# Side-chain replacements in a nanobody against S-adenosylmethionine decarboxylase

The starting design was a 125-residue nanobody modelled against the S-adenosylmethionine decarboxylase proenzyme, or possibly one domain of it, from an unclassified member of the Elusimicrobiota. All structures and binding effects here are computed estimates that only experiment could confirm.

Target sequence: MKALGQHLILELYGCSAAALSSVTKVQDAMLKAARAADATIIDSIFHHFKPYGVSGVVVIAESHFAIHTWPEHRYASLDLYTCGEKTRPWQAFKVVKKIFKSTHFSVMKMERGLLPK

Starting nanobody: QVQLVESGGGSVQAGGSLRLSCAASGSNFSIDYAGWFRQAPGKEREGVAALNVGRGSTYYADSVKGRFTVSLDNAKNTVYLQMNSLKPEDTALYYCAAVVEYTDPDGEPLLGFYWGQGTQVTVSA

Backbone model:
């Protein structure tokens, strides 16, 4: 165990434009993702951005989950950053992919908190 | 829609106790997570305590561990924060927030996140 946390950087393509344009649905998806990751939710802030997109963050004790959507491109970019051994960020990924009905995606995992001696 | 209303704040001398309540109201909902937050004058808001209802697990900030306890009464939809051994440093506006599961008009279960308006706690030396 050498890193403080892990960061999943997601590109979700072919998503439901209706889901991505709804603040309520995007917040629902991200809260369900945090629950699936077994994370401790601290705060949740989501806003509409014109013309159609949603941007927001769920703050968790273990770090954060963030999203920005472009419904007009049926695309969302997400950050699923967690620390500690008990969270399950891959379960969060499965939840958001399903809820947004993403048809294809790209996932990069980065270990974060690689501390020098 | 769900509304959260805090109560139980007030003034107390150092070493005293207070119990804050956060009553949730609305139709056809349940609390999934609940948390207490505080903001002292000139400081950023900070998380104090949280409860994951499904797992029964809790989180506490280091500054309050052993002194504060969060709990939920499901029958009353009310989240409590029991604050013991209060210090002047605990003086702040205290907010509750909750993740709530509710059913939209189409019958779909959704999660939402809601804030209360806050209740003042003042601890004098």

The nanobody lay across a helix, a loop and a strand of the target. Its CDR3 followed the helix, around target Lys25 to Arg35, and reached the strand at Ile42 to Ser44. CDR1 and CDR2 met the intervening loop, Asp38 to Ile41, while the nanobody's framework residues Phe37 and Trp115 rested on the strand. Numbering is sequential along each chain rather than by an antibody scheme.

Each round made one replacement in the parent sequence, meaning the best design up to that point.

## Round 1

The nanobody received tryptophan in place of Tyr102, a CDR3 residue that only grazed target Thr24. The replacement left it a weaker predicted binder, with no reliable pose. So slight an original contact did not explain the loss.

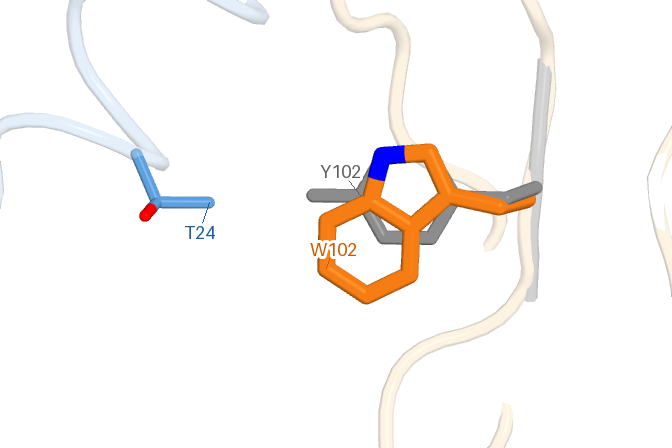
Tryptophan (orange) in place of Tyr102 (gray), with target Thr24 (blue). Here and below, any dashes link polar atoms that lie close in one sampled model; the text counts only contacts that most of the models share.

## Round 2

Histidine was tried in place of Phe113 in CDR3. The phenylalanine packed against target Ile41, Asp43 and Ser44, and its backbone hydrogen-bonded to target Gln27. On this prediction, histidine would make binding weaker. The complex could not be modelled with confidence, perhaps because a smaller, more polar ring covered the isoleucine poorly.

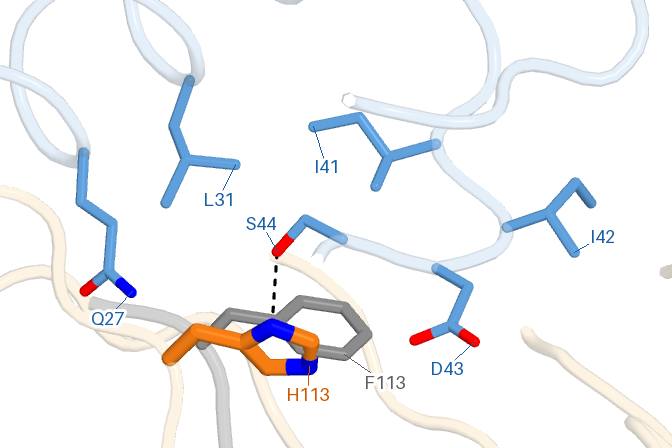
Histidine in place of Phe113, with target Gln27, Leu31 and Ile41 to Ser44.

## Round 3

CDR1 took valine in place of Tyr33, which lay against target Ile41 and hydrogen-bonded to the backbone of target Ala39. Relative to the parent sequence, valine seemed to disfavor complex formation in the model. Its placement was uncertain, but a short hydrocarbon could offer no hydrogen bond to the target loop.

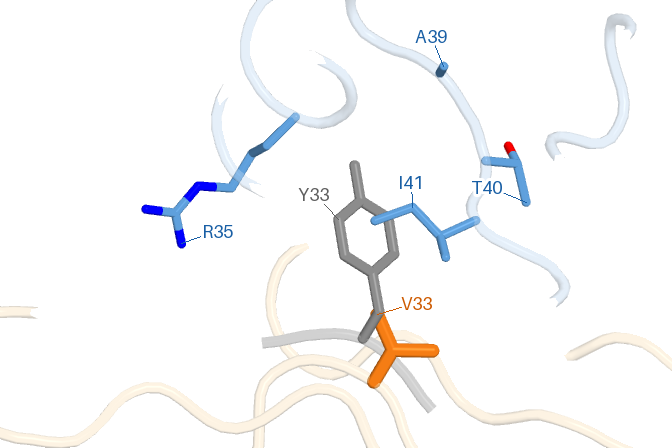
Valine in place of Tyr33, with target Arg35, Ala39, Thr40 and Ile41.

## Round 4

Phenylalanine was put in place of Leu111 in CDR3. The leucine rested on target Leu31 and Lys32, with its backbone hydrogen-bonded to target Asp28. After this replacement, the nanobody showed a predicted loss in affinity. No dependable pose emerged; a broad, rigid ring may have fitted the helix surface less well.

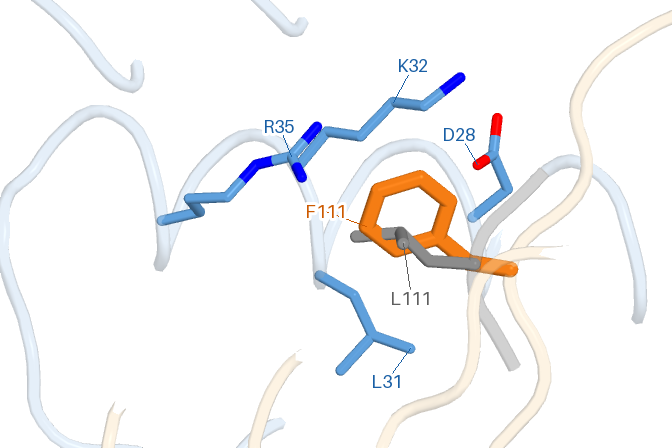
Phenylalanine in place of Leu111, overlaid on the parent's pose, with target Asp28, Leu31, Lys32 and Arg35.

## Round 5

The nanobody received asparagine in place of Phe113, the ring covering target Ile41, Asp43 and Ser44. This left a weaker binder by computation, and the interface was unresolved. A small amide probably could not supply the ring's nonpolar surface.

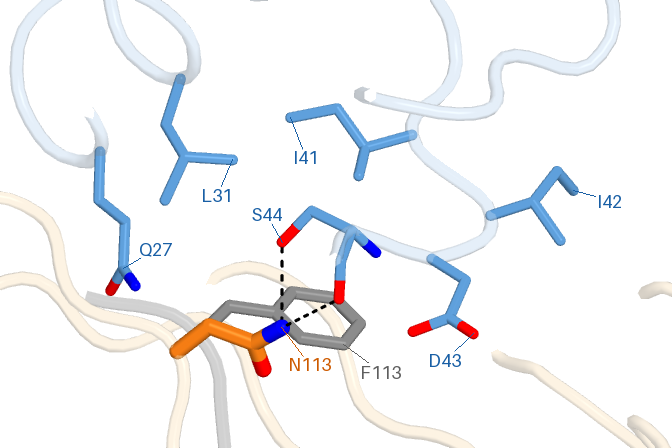
Asparagine in place of Phe113, with target Gln27, Leu31 and Ile41 to Ser44.

## Round 6

Isoleucine was tried in place of Tyr33, the CDR1 contact with target Ala39 and Ile41. The prediction was that binding would be weaker. As with valine, no trustworthy arrangement appeared, suggesting that a branched hydrocarbon was a poor partner for the loop's polar backbone.

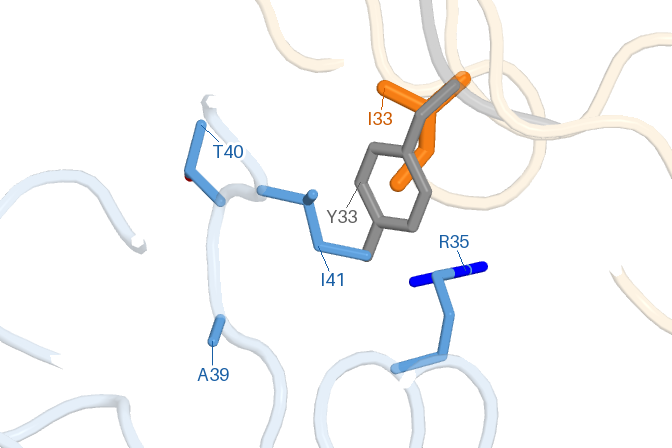
Isoleucine in place of Tyr33, with target Arg35, Ala39, Thr40 and Ile41.

## Round 7

CDR2 took isoleucine in place of Arg55, which lay against target Asp38 and formed a salt bridge with it. Compared with the parent sequence, the replacement was predicted to disfavor the complex. The binding mode became uncertain, plausibly because the aspartate had lost its positively charged partner.

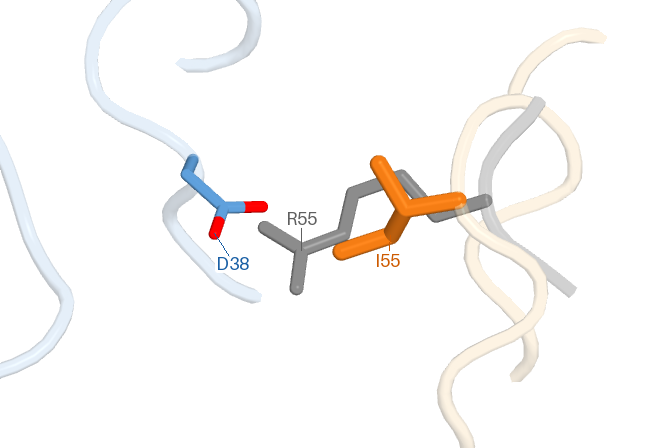
Isoleucine in place of Arg55, with target Asp38.

## Round 8

Valine was put in place of Phe113, where CDR3 met target Ile41 and the adjoining strand. The nanobody then showed a computed loss in affinity and no well-defined pose. Valine was nonpolar but probably too short to span the same patch.

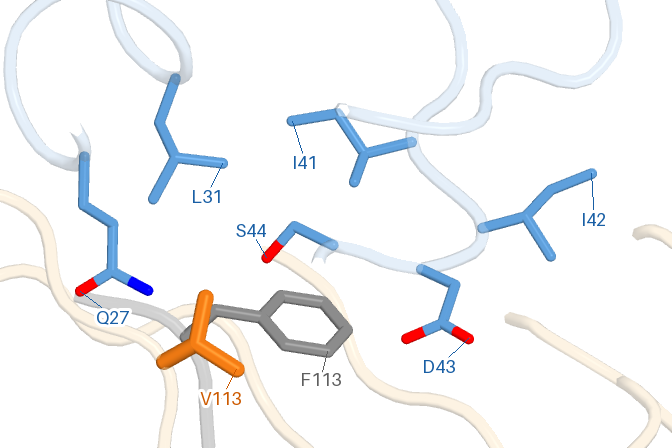
Valine in place of Phe113, with target Gln27, Leu31 and Ile41 to Ser44.

## Round 9

The nanobody received alanine in place of Tyr102, at the fringe of the interface near target Thr24. It was left a weaker predicted binder that could not be placed reliably. Both enlarging and trimming this residue had now cost something. The tyrosine may have supported the shape of CDR3, though its target contact gave no explanation.

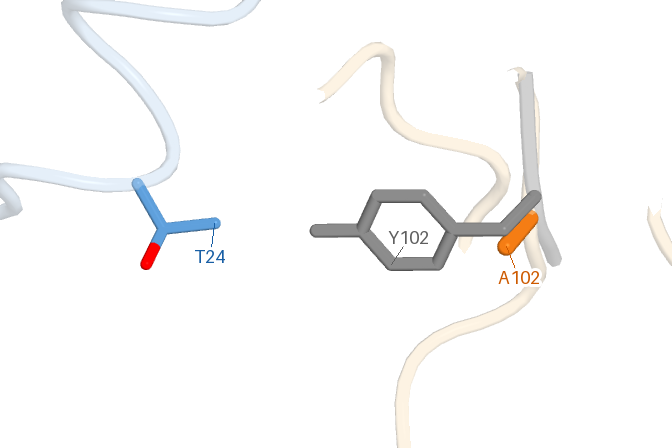
Alanine in place of Tyr102, with target Thr24.

## Round 10

Tryptophan was tried in place of Tyr33, beside target Ala39 and Ile41. On this prediction, it would weaken binding. The model settled on no convincing complex. Tryptophan can donate a hydrogen bond, but its bulky double ring may have been hard to accommodate against the loop.

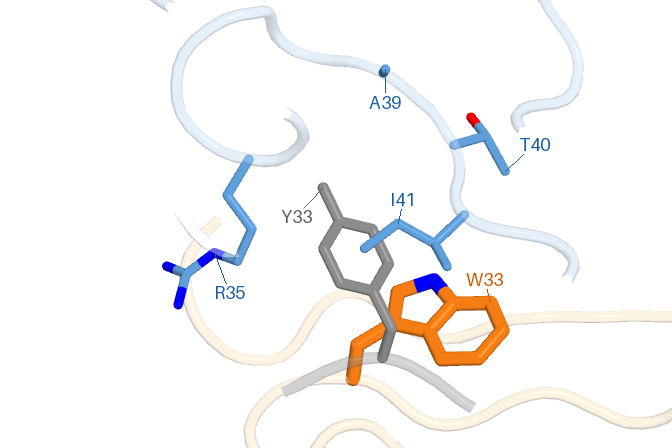
Tryptophan in place of Tyr33, with target Arg35, Ala39, Thr40 and Ile41.

## Round 11

CDR3 took tyrosine in place of Val99, which nestled against target Leu31 and Ile41. Relative to the parent sequence, tyrosine seemed to disfavor the modelled complex. Its contacts could not be established, but a large ring probably crowded this compact hydrophobic junction.

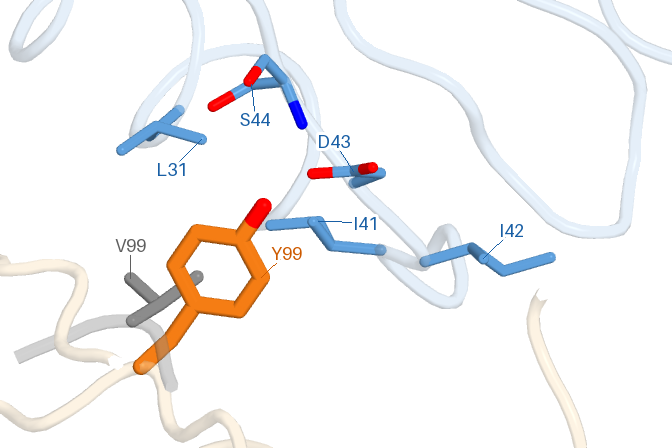
Tyrosine in place of Val99, with target Leu31 and Ile41 to Ser44.

## Round 12

Serine was put in place of Phe113, which spanned target Ile41, Asp43 and Ser44. Predicted affinity fell below that of the parent sequence, and the pose was doubtful. Serine could in principle keep the backbone hydrogen bond, as could the other replacements here, so lost ring packing was the likelier cause.

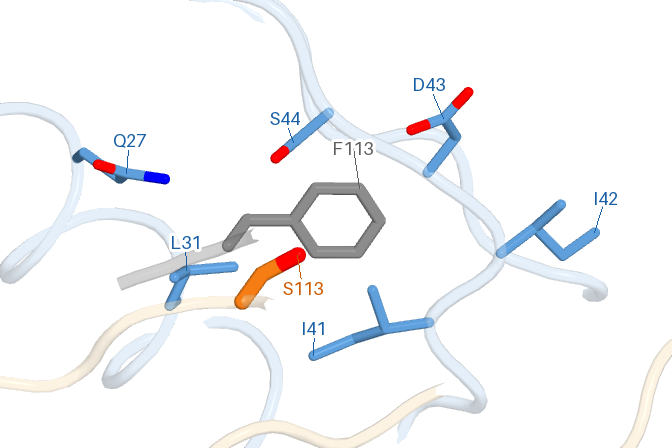
Serine in place of Phe113, with target Gln27, Leu31 and Ile41 to Ser44.

## Round 13

The nanobody received leucine in place of Arg55, the salt-bridge partner of target Asp38. This left a weaker binder in the calculation, without a credible docked structure. Leucine and isoleucine branch differently yet both lost ground, which pointed to the missing charge or reach.

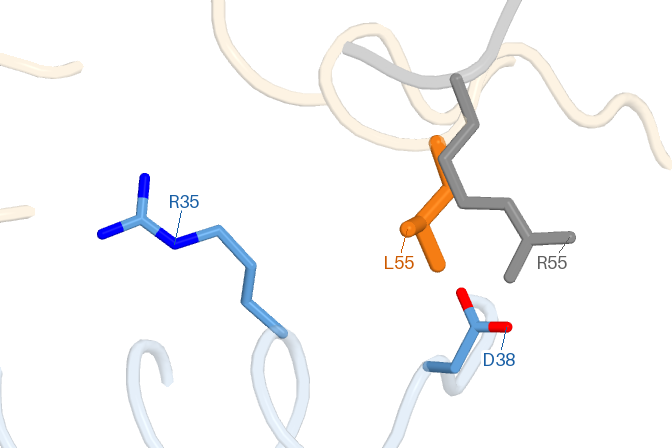
Leucine in place of Arg55, overlaid on the parent's pose, with target Arg35 and Asp38.

## Round 14

Glutamine was tried in place of Tyr33, which touched target Ile41 and hydrogen-bonded to the Ala39 backbone. On this prediction, glutamine would make binding stronger, and the variant became the parent sequence.

Gln33 only brushed target Ala39, Thr40 and Ile41. Elsewhere, nanobody Tyr59 lost its packing on target Thr40, and nanobody Val99 its packing on target Leu31. These contacts did not account for the gain. A slender, flexible side chain with a polar tip may have suited the loop better than rings or branched hydrocarbons.

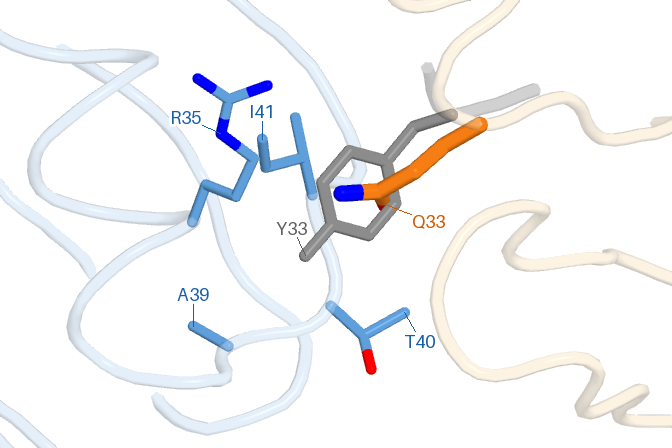
Glutamine in place of Tyr33, with target Arg35, Ala39, Thr40 and Ile41.

## Round 15

CDR2 took valine in place of Ala50, which had no consistent contact with the target. Relative to the parent sequence carrying Gln33, valine seemed to favor complex formation in the model, and it was kept.

Val50 packed against target Thr40. Its two extra methyl groups probably filled space that alanine could not reach, covering a residue that nanobody Tyr59 had left.

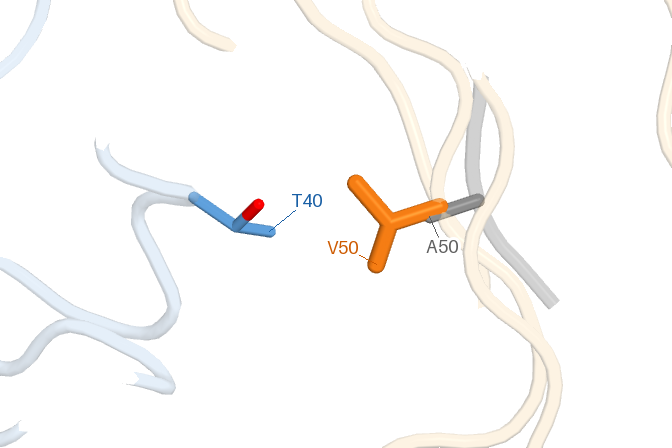
Valine in place of Ala50, with target Thr40.

## Round 16

Lysine was put in place of Asn52, a CDR2 residue with no lasting hold on the target. After this replacement, the nanobody showed a predicted gain in affinity over the parent sequence carrying Gln33 and Val50, and the lysine was retained.

Lys52 formed a salt bridge with target Asp38 and hydrogen bonds to the Asp38 backbone and to target Thr40. Nanobody Arg55 no longer packed on Asp38. Lysine's length and charge apparently let it engage several polar groups that asparagine had missed.

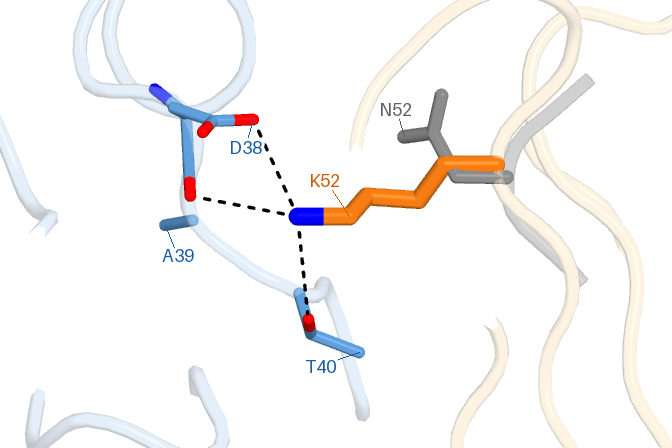
Lysine in place of Asn52, with target Asp38, Ala39 and Thr40.

## The resulting design

The best design combined Gln33, Val50 and Lys52. It was predicted to bind far better than the starting nanobody, and its interface was modelled with confidence.

Final nanobody: QVQLVESGGGSVQAGGSLRLSCAASGSNFSIDQAGWFRQAPGKEREGVAVLKVGRGSTYYADSVKGRFTVSLDNAKNTVYLQMNSLKPEDTALYYCAAVVEYTDPDGEPLLGFYWGQGTQVTVSA

In this complex, nanobody Gln33 packed on target Ile41 and hydrogen-bonded to its backbone. Nanobody Arg55 rested against target Arg35, leaving the Asp38 salt bridge to Lys52.

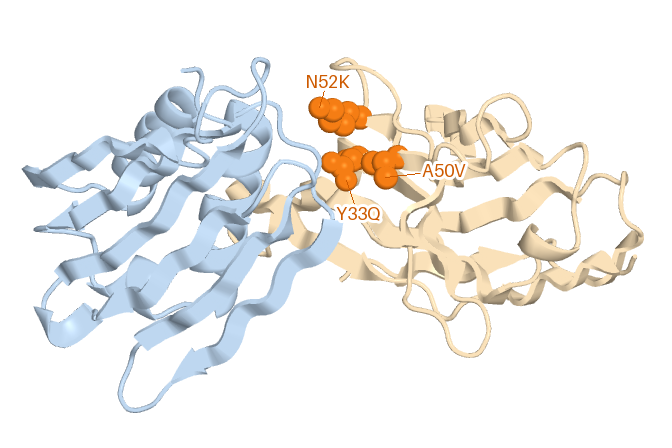
The whole final complex, with the target pale blue, the nanobody pale orange and the replaced side chains as orange spheres.

## What the predictions favored

All the gains arose opposite the target loop from Asp38 to Ile41. There the predictions favored a flexible amide at nanobody position 33, a small hydrophobic side chain at 50 against target Thr40, and a long, positively charged one at 52 against target Asp38.

The nonpolar center of the interface called for nanobody Phe113 over target Ile41 and the strand, compact Val99 beside Ile41, and Leu111 on the target helix. Around it, nanobody Asp32 and Glu108 paired with target Arg35 and Lys25, the CDR3 backbone hydrogen-bonded to target Asp28 and Lys32, and framework Phe37 and Trp115 met target Ile42 and Asp43. Those surrounding contacts persisted but were never tested by replacement.

In the starting background, the predictions argued against smaller or more polar residues at nanobody position 113, aromatic rings at 99 and 111, branched hydrocarbons at 33 and 55, and tryptophan at 33. They also favored keeping Tyr102, even though it hardly met the target.